# Substitutions in a minibinder against uracil-DNA glycosylase

The starting design is a helical minibinder of 68 residues, modelled against the DNA repair enzyme uracil-DNA glycosylase from Metamycoplasma.

Target sequence: MTFNFKNFLEQEMKKTYFKNLTSLLVTRPNPKDILPPRNKVFAAYENFDFDNLKVILIGQDPYPTKGVADGLCFSSLEAKTPASLLNIFSEIQSSYPDVVFNSNCLQTWKDQGVLLMNKILTVDAWKPLSHKKFGWEIFNHNLLEELNNEYENIIYLLLGNEAKNFVLDLDLSAQHILATSHPSPLGCHKGFKGSKIFEKVNTKLKEIGKKEINWSTN

Starting design: DEEEDEEVIKILKRILKKYKKLVKKNPEAKKYVDIQVVELLKDLAGYDKKVRKRGIKIIDKFLREMKK

Co-folded model of the target and the binder:
Amino acid sequence: MTFNFKNFLEQEMKKTYFKNLTSLLVTRPNPKDILPPRNKVFAAYENFDFDNLKVILIGQDPYPTKGVADGLCFSSLEAKTPASLLNIFSEIQSSYPDVVFNSNCLQTWKDQGVLLMNKILTVDAWKPLSHKKFGWEIFNHNLLEELNNEYENIIYLLLGNEAKNFVLDLDLSAQHILATSHPSPLGCHKGFKGSKIFEKVNTKLKEIGKKEINWSTN
Amino acid sequence: DEEEDEEVIKILKRILKKYKKLVKKNPEAKKYVDIQVVELLKDLAGYDKKVRKRGIKIIDKFLREMKK
């Protein structure tokens, strides 16, 4: 049975936790300060080909500045590359010298089967993690449970302790785990730099008979 | 453990010192630096409570200094 995000969302919207989440969002004192824009909140899942799901990358919450977050974790609409994404690009380039990063938008990764999700899908401007425990964690955990029940051989790419902790109580026995420290300037020296983690993703994809990811961006 | 915690705090202070110097040389970089500092706050959430509280205090001090 193929996973369908629209059906999943419709079922979650009926649940008490989701109604509470909606109430919290609607009653924010500055609703224009909720990021990303409403039409981008589910961008990681909308128009994603779940039958081609290869990699799950989990971020925390959206960039808290207008015009930056596009609904994909680590992805940015700004010309100046954020520090964590810069470290990601540098690590990729160390394995793939010919890779080209024409933008900070990671849509081409999504198009190749990388689910670029955040644990928390919304945030108040300039107030990181301000929507923690609103219910997004439950929503995304339920989504991952359904994906794990429907598919096998998903590569969970876990960058940092928050991503590792988020999946601790999931049954990942049919999946593959690749993990290292967070790419931020604070965490990148604890294993992320020099890990070859993006090369390891492609090695695993080849082992399981799936097309490798071209890490270039448009 | 305690050595790891002190190393994290040392790295954080070094990063913020670099950001302060960048903004001093180029005031237009303040918006970019503010975004990076917010991302540091998010990264701290993955550390134990003692390190997280110390790191947040250091970042709060930096942000107050940068408003001047």

The binder sits mostly on target loops, and its second helix supplies most of the interface. Along that helix, Y32 and Q36 meet the target's K80 to A83 stretch, while I35, V38 and E39 lie against target Y63 to T65. Binder K42 forms a salt bridge with target D61, and binder D43 hydrogen-bonds to target S184. From the first helix, V8, I11 and I15 cover target P185 and L186.

All structures are computed, and whether a change helps or hurts binding is a prediction that no measurement has confirmed. Each variant is made from the best design so far and compared with it.

## G46R

Q: What happens when glycine 46, at the end of the second helix, becomes arginine?

A: The variant comes out ahead in the prediction, and G46R is kept. Glycine offers only a backbone hydrogen bond to target N161. Arginine instead hydrogen-bonds to target Q60, H182 and S184 and lies against H182. Its long reach into this polar patch probably outweighs a few contacts lost elsewhere.

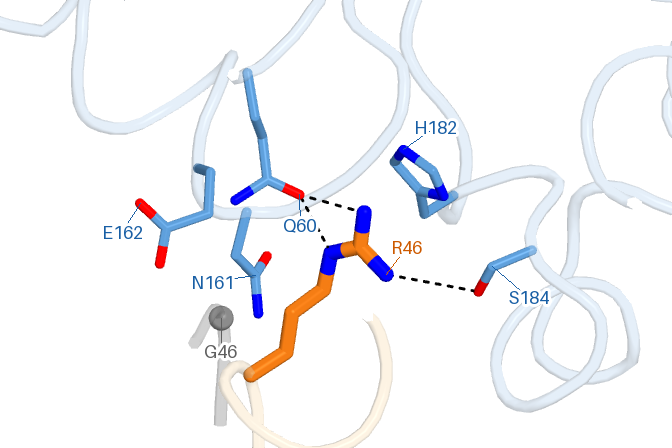
G46R near target Q60, N161, H182 and S184, with the old side chain gray, the new one orange and target residues blue. Only one of the repeated predictions is pictured each time, with dashes for its possible hydrogen bonds; the discussion ignores those that don't recur across predictions.

## D43F

Q: How does phenylalanine fare in place of the second helix's D43?

A: It scores far below the best design so far and is dropped. Aspartate hydrogen-bonds to target S184 and the backbone of target L186, which a phenyl ring cannot do. The variant cannot be placed reliably on the target, so its contacts are unknown.

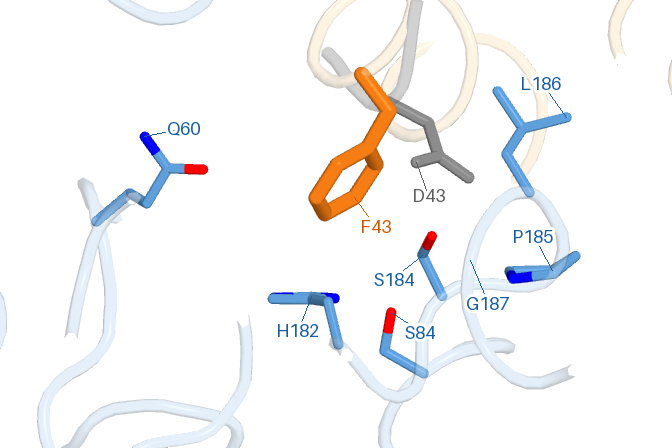
D43F with target H182, S184, P185 and L186.

## D43P and Y47Q

Q: What follows from proline at 43 together with glutamine at 47, in the loop after the helix?

A: The pair is expected to reduce affinity greatly, and neither substitution stays. Binder D43 and Y47 both touch target L186 and hydrogen-bond to its backbone. No trustworthy arrangement emerges for the variant. Proline may distort the helix as well as remove bonds, but the two effects cannot be separated from that of Y47Q.

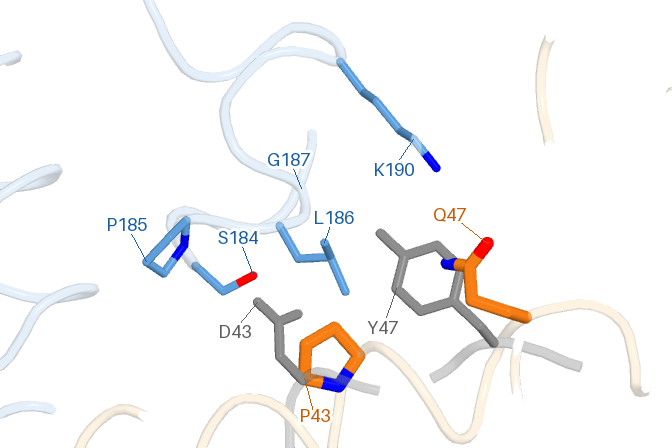
D43P and Y47Q with target S184 to G187 and K190.

## D34K

Q: Does reversing the charge at 34, early in the second helix, matter?

A: The prediction is about level, so D34 remains. Both aspartate and lysine only graze target W126, which suggests that charge counts for little here.

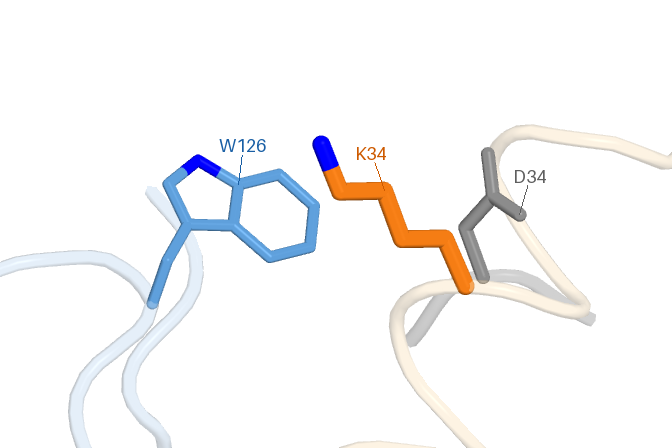
D34K beside target W126.

## I15T and V38L

Q: How do threonine at 15 in the first helix and leucine at 38 in the second perform together?

A: They are expected to enhance affinity, and both carry forward. Threonine loosens isoleucine's contact with target P185. Leucine retains valine's contacts with target P64 and W126 but not P128. Elsewhere, binder Q36 gains target P82 and binder R46 gains target E162. Leucine may fit the nonpolar patch better, but neither substitution can be credited alone.

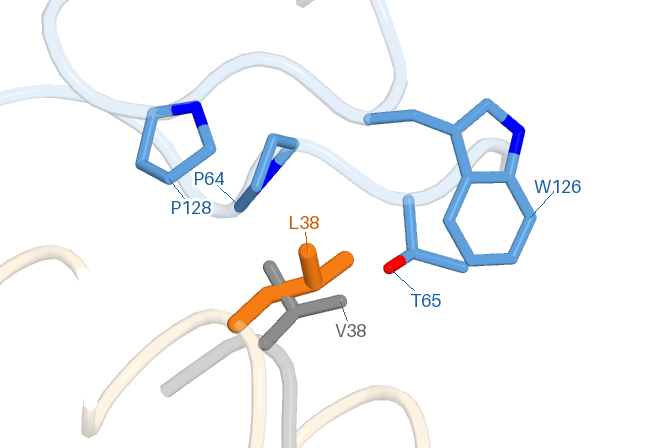
V38L among target P64, T65, W126 and P128.

## D43T

Q: What is the effect of threonine at binder position 43?

A: This variant falls far behind in the prediction, and D43 stays. Threonine still touches target L186 but loses the hydrogen bond and packing with target S184. Being polar is apparently not enough, and the site seems to need aspartate's geometry or charge.

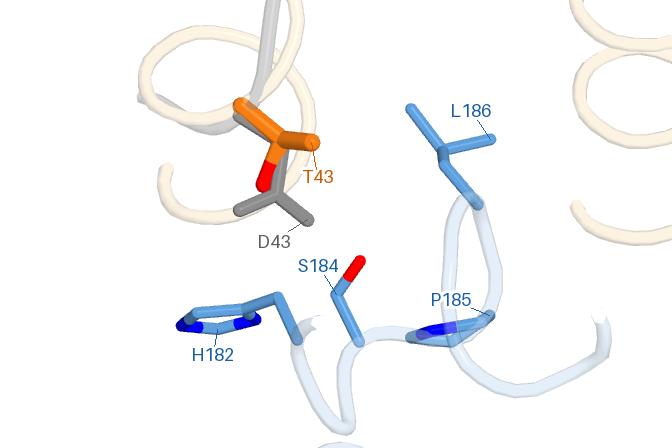
D43T near target H182, S184, P185 and L186.

## I35V and L38I

Q: What comes of valine at 35 and isoleucine at 38, one helical turn apart?

A: The pair scores below the best design so far and is set aside. Shortening binder I35 keeps target T65 but gives up V68. Isoleucine at 38 retains target P64 and W126 and adds P128, while binder K42 loses target L129. Reduced reach at 35 or altered branching at 38 could be responsible.

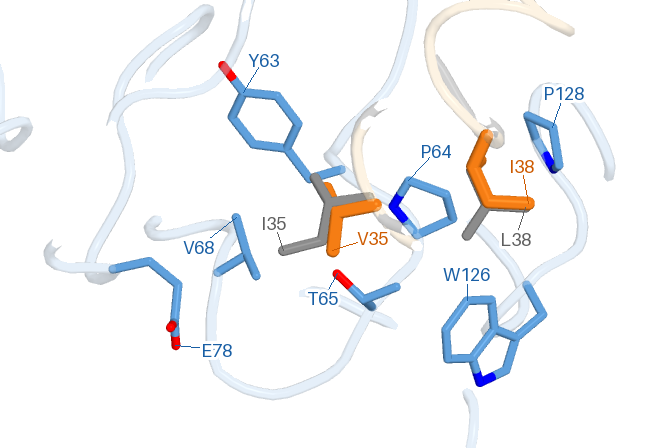
I35V and L38I with target P64, T65, V68, W126 and P128.

## K42H

Q: How does histidine compare with lysine at 42 in the second helix?

A: A large drop in affinity is predicted, so K42 is retained. Lysine forms a salt bridge with target D61 and hydrogen-bonds to its backbone. Histidine, shorter and mostly neutral, loses both. Its bond to target Q60 and new bonds from binder E39 to target A83 and S84 evidently do not compensate.

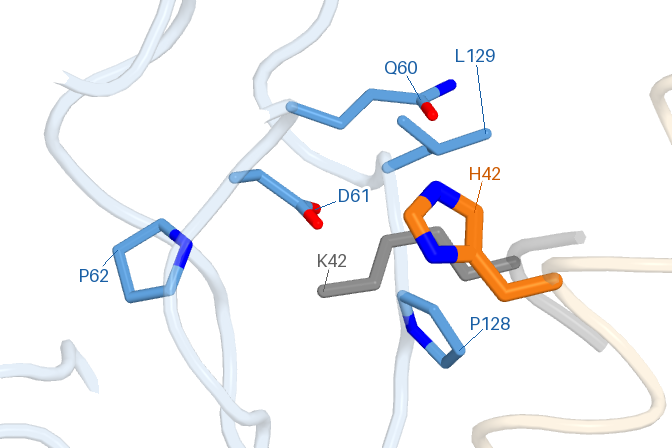
K42H among target Q60, D61, P128 and L129.

## Q36N

Q: What does shortening the second helix's Q36 to asparagine do?

A: It scores above its parent and becomes the best design so far. The hydrogen bond to the backbone of target A83 survives, while packing shifts from target P82 to A83. Binder K31, I35 and L41 gain contacts with target E78, P82 and P128, respectively. The shorter amide may let the helix settle closer.

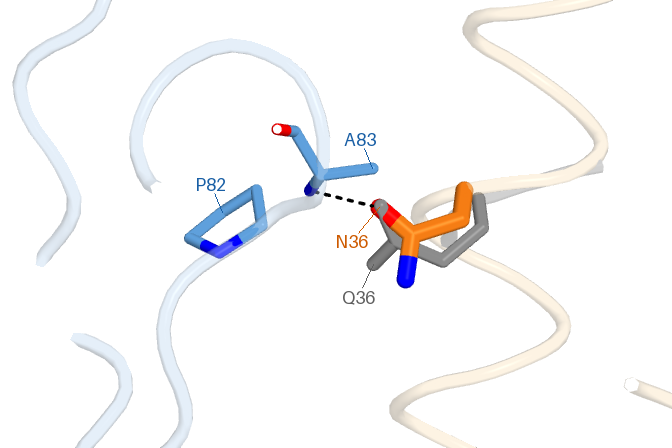
Q36N beside target P82 and A83.

## I11Y

Q: What happens with tyrosine in place of I11 in the first helix?

A: Affinity is expected to fall, and I11 stays. Isoleucine rests on target L186, whereas tyrosine touches P185 as well, and new hydrogen bonds appear elsewhere. The contacts do not explain the loss.

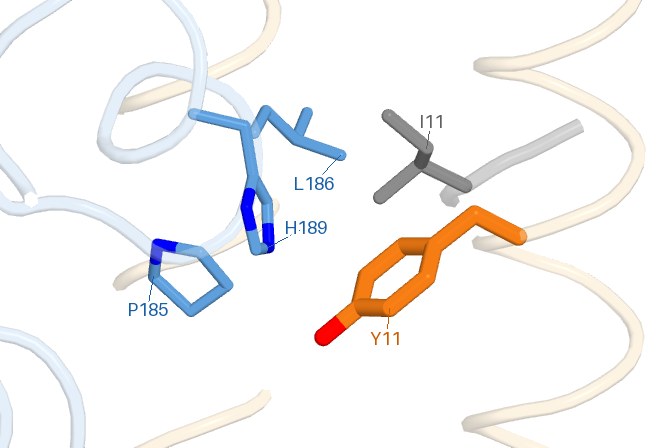
I11Y near target P185, L186 and H189.

## L38G

Q: How does the design respond to glycine at 38?

A: It comes out behind in the prediction, so leucine remains. Glycine gives up leucine's packing against target P64 and W126 and merely brushes P128. Lost nonpolar contact is a likely cause, and glycine may also loosen the helix.

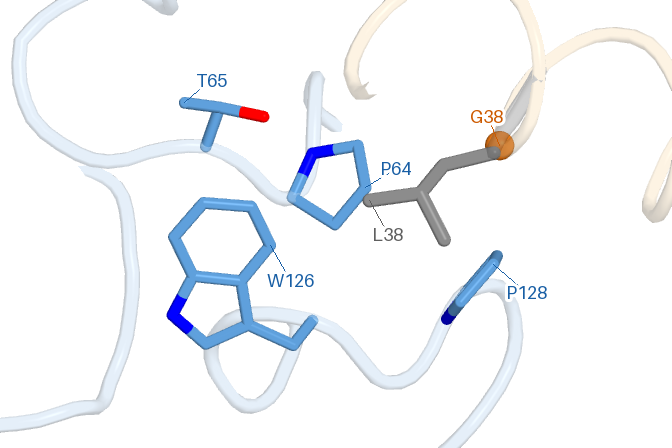
L38G with target P64, T65, W126 and P128.

## K42S

Q: What is the result of serine at binder position 42?

A: The variant scores far below the best design so far and is discarded. Serine hardly reaches target D61, P128 or L129, and lysine's salt bridge and hydrogen bond to D61 disappear. Taken with histidine, this points to a need for a long, positively charged side chain.

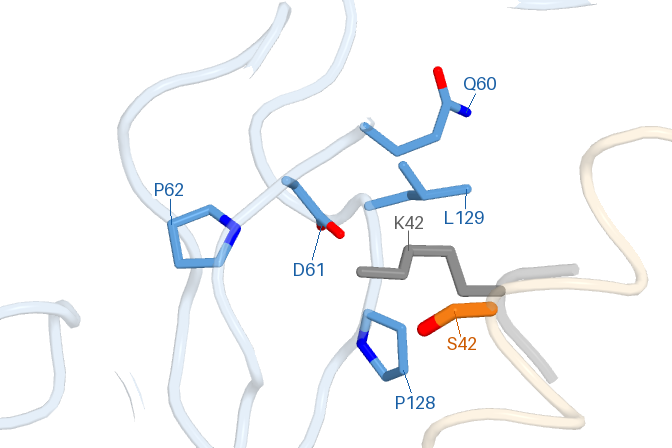
K42S with target Q60, D61, P128 and L129.

## Y32V

Q: How does valine do in place of Y32, early in the second helix?

A: Predicted affinity is essentially unchanged, and the substitution is not adopted. Both residues lie against target K80. Tyrosine's original hydrogen bond to target T81 is already absent at this stage, which may be why little is lost.

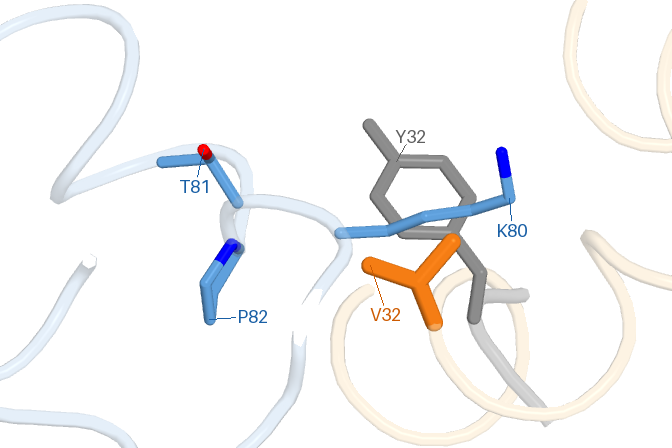
Y32V beside target K80, T81 and P82.

## Y32W

Q: How does tryptophan do at the same position?

A: It is expected to enhance affinity and is carried forward. Tryptophan keeps the contact with target K80 and adds a hydrogen bond to the backbone of target T81. That bond plausibly explains the gain, although binder L44 and Y47 each lose an interaction with target L186.

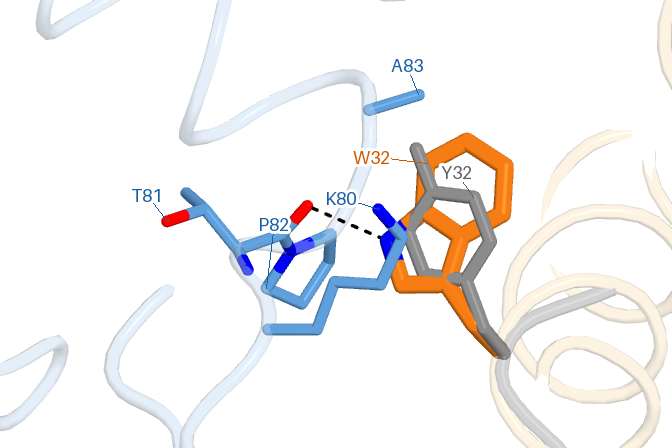
Y32W beside target K80 to A83.

## A29E

Q: What does glutamate do in place of A29, near the start of the second helix?

A: The two designs score about the same, so A29 stays. Alanine has no lasting contact with the target, while glutamate forms a salt bridge with target K80. Such a pair at the interface's edge may barely repay the cost of shedding water.

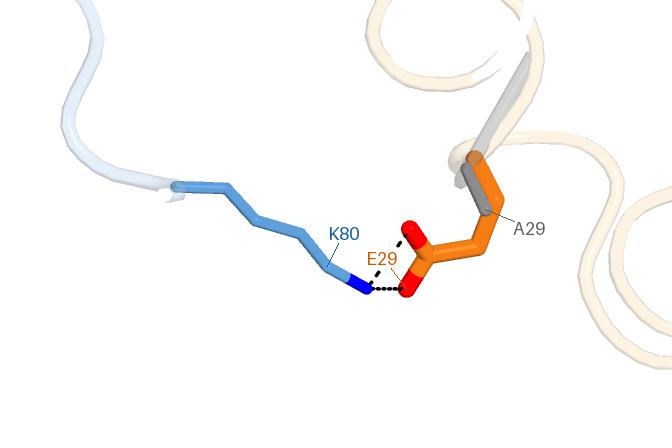
A29E beside target K80.

## V8I

Q: What follows when V8 in the first helix becomes isoleucine?

A: The prediction hardly moves, and V8 remains. Isoleucine sits against target L186, which valine only skims at this stage. Binder L44 also regains target L186, and binder K42 bonds to the backbone of target P62, yet these additions bring no evident benefit.

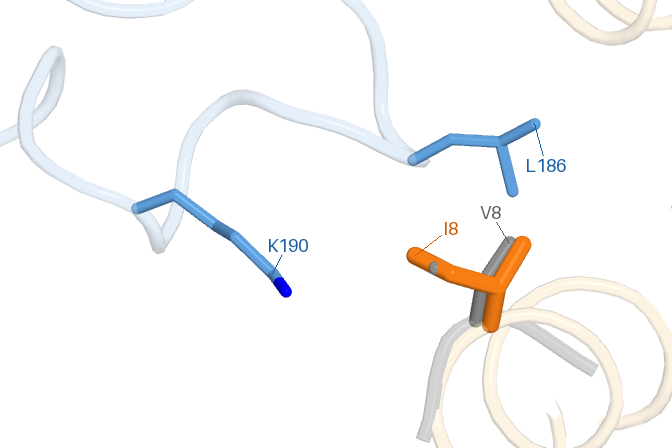
V8I near target L186 and K190.

## L38F

Q: How does phenylalanine compare with leucine at 38?

A: They come out even in the prediction, and leucine is kept. Both lie against target P64 and W126, so this patch seems to accept a larger nonpolar group without rewarding it.

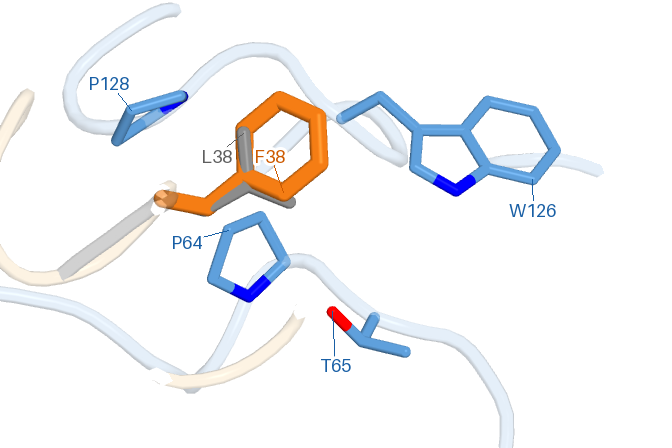
L38F among target P64, T65, W126 and P128.

## The design with I15T, Y32W, Q36N, V38L and G46R

The best design overall carries these five substitutions. It comes out far ahead of the start in the prediction, and its interface is modelled with confidence.

Final design: DEEEDEEVIKILKRTLKKYKKLVKKNPEAKKWVDINVLELLKDLARYDKKVRKRGIKIIDKFLREMKK

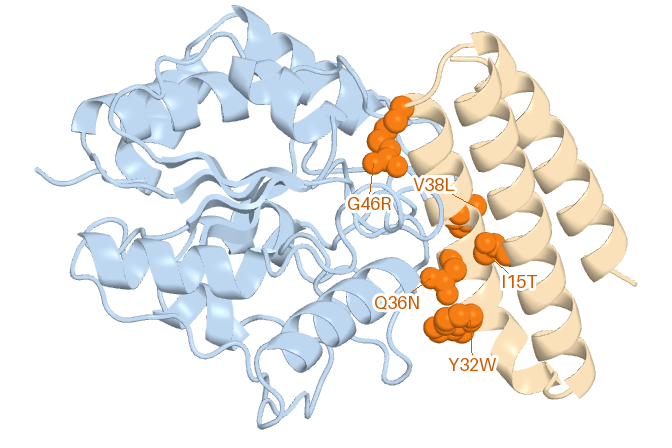
The whole final complex, with the target pale blue, the binder pale orange and side chains that differ from the start as orange spheres.

## What this target wants from a binder

The predictions favor a helix anchored by lysine at 42, paired with target D61, and aspartate at 43, bonded to target S184. Every variant that replaces either falls far behind.

Around those anchors, they favor tryptophan at 32 and asparagine at 36, which bond to the target backbone at T81 and A83. Arginine suits 46, where it ends up against target E162 and H182, though its early hydrogen bonds do not persist. Position 38 does well with a sizeable nonpolar residue, leucine or phenylalanine, over target P64 and W126. Isoleucine is favored over tyrosine at 11, on target L186.

The predictions argue against glycine at 38 and against combining I35V with L38I. The substitutions tried at binder positions 8, 29 and 34 make little difference, and an added contact or salt bridge is not in itself a sign of higher predicted affinity.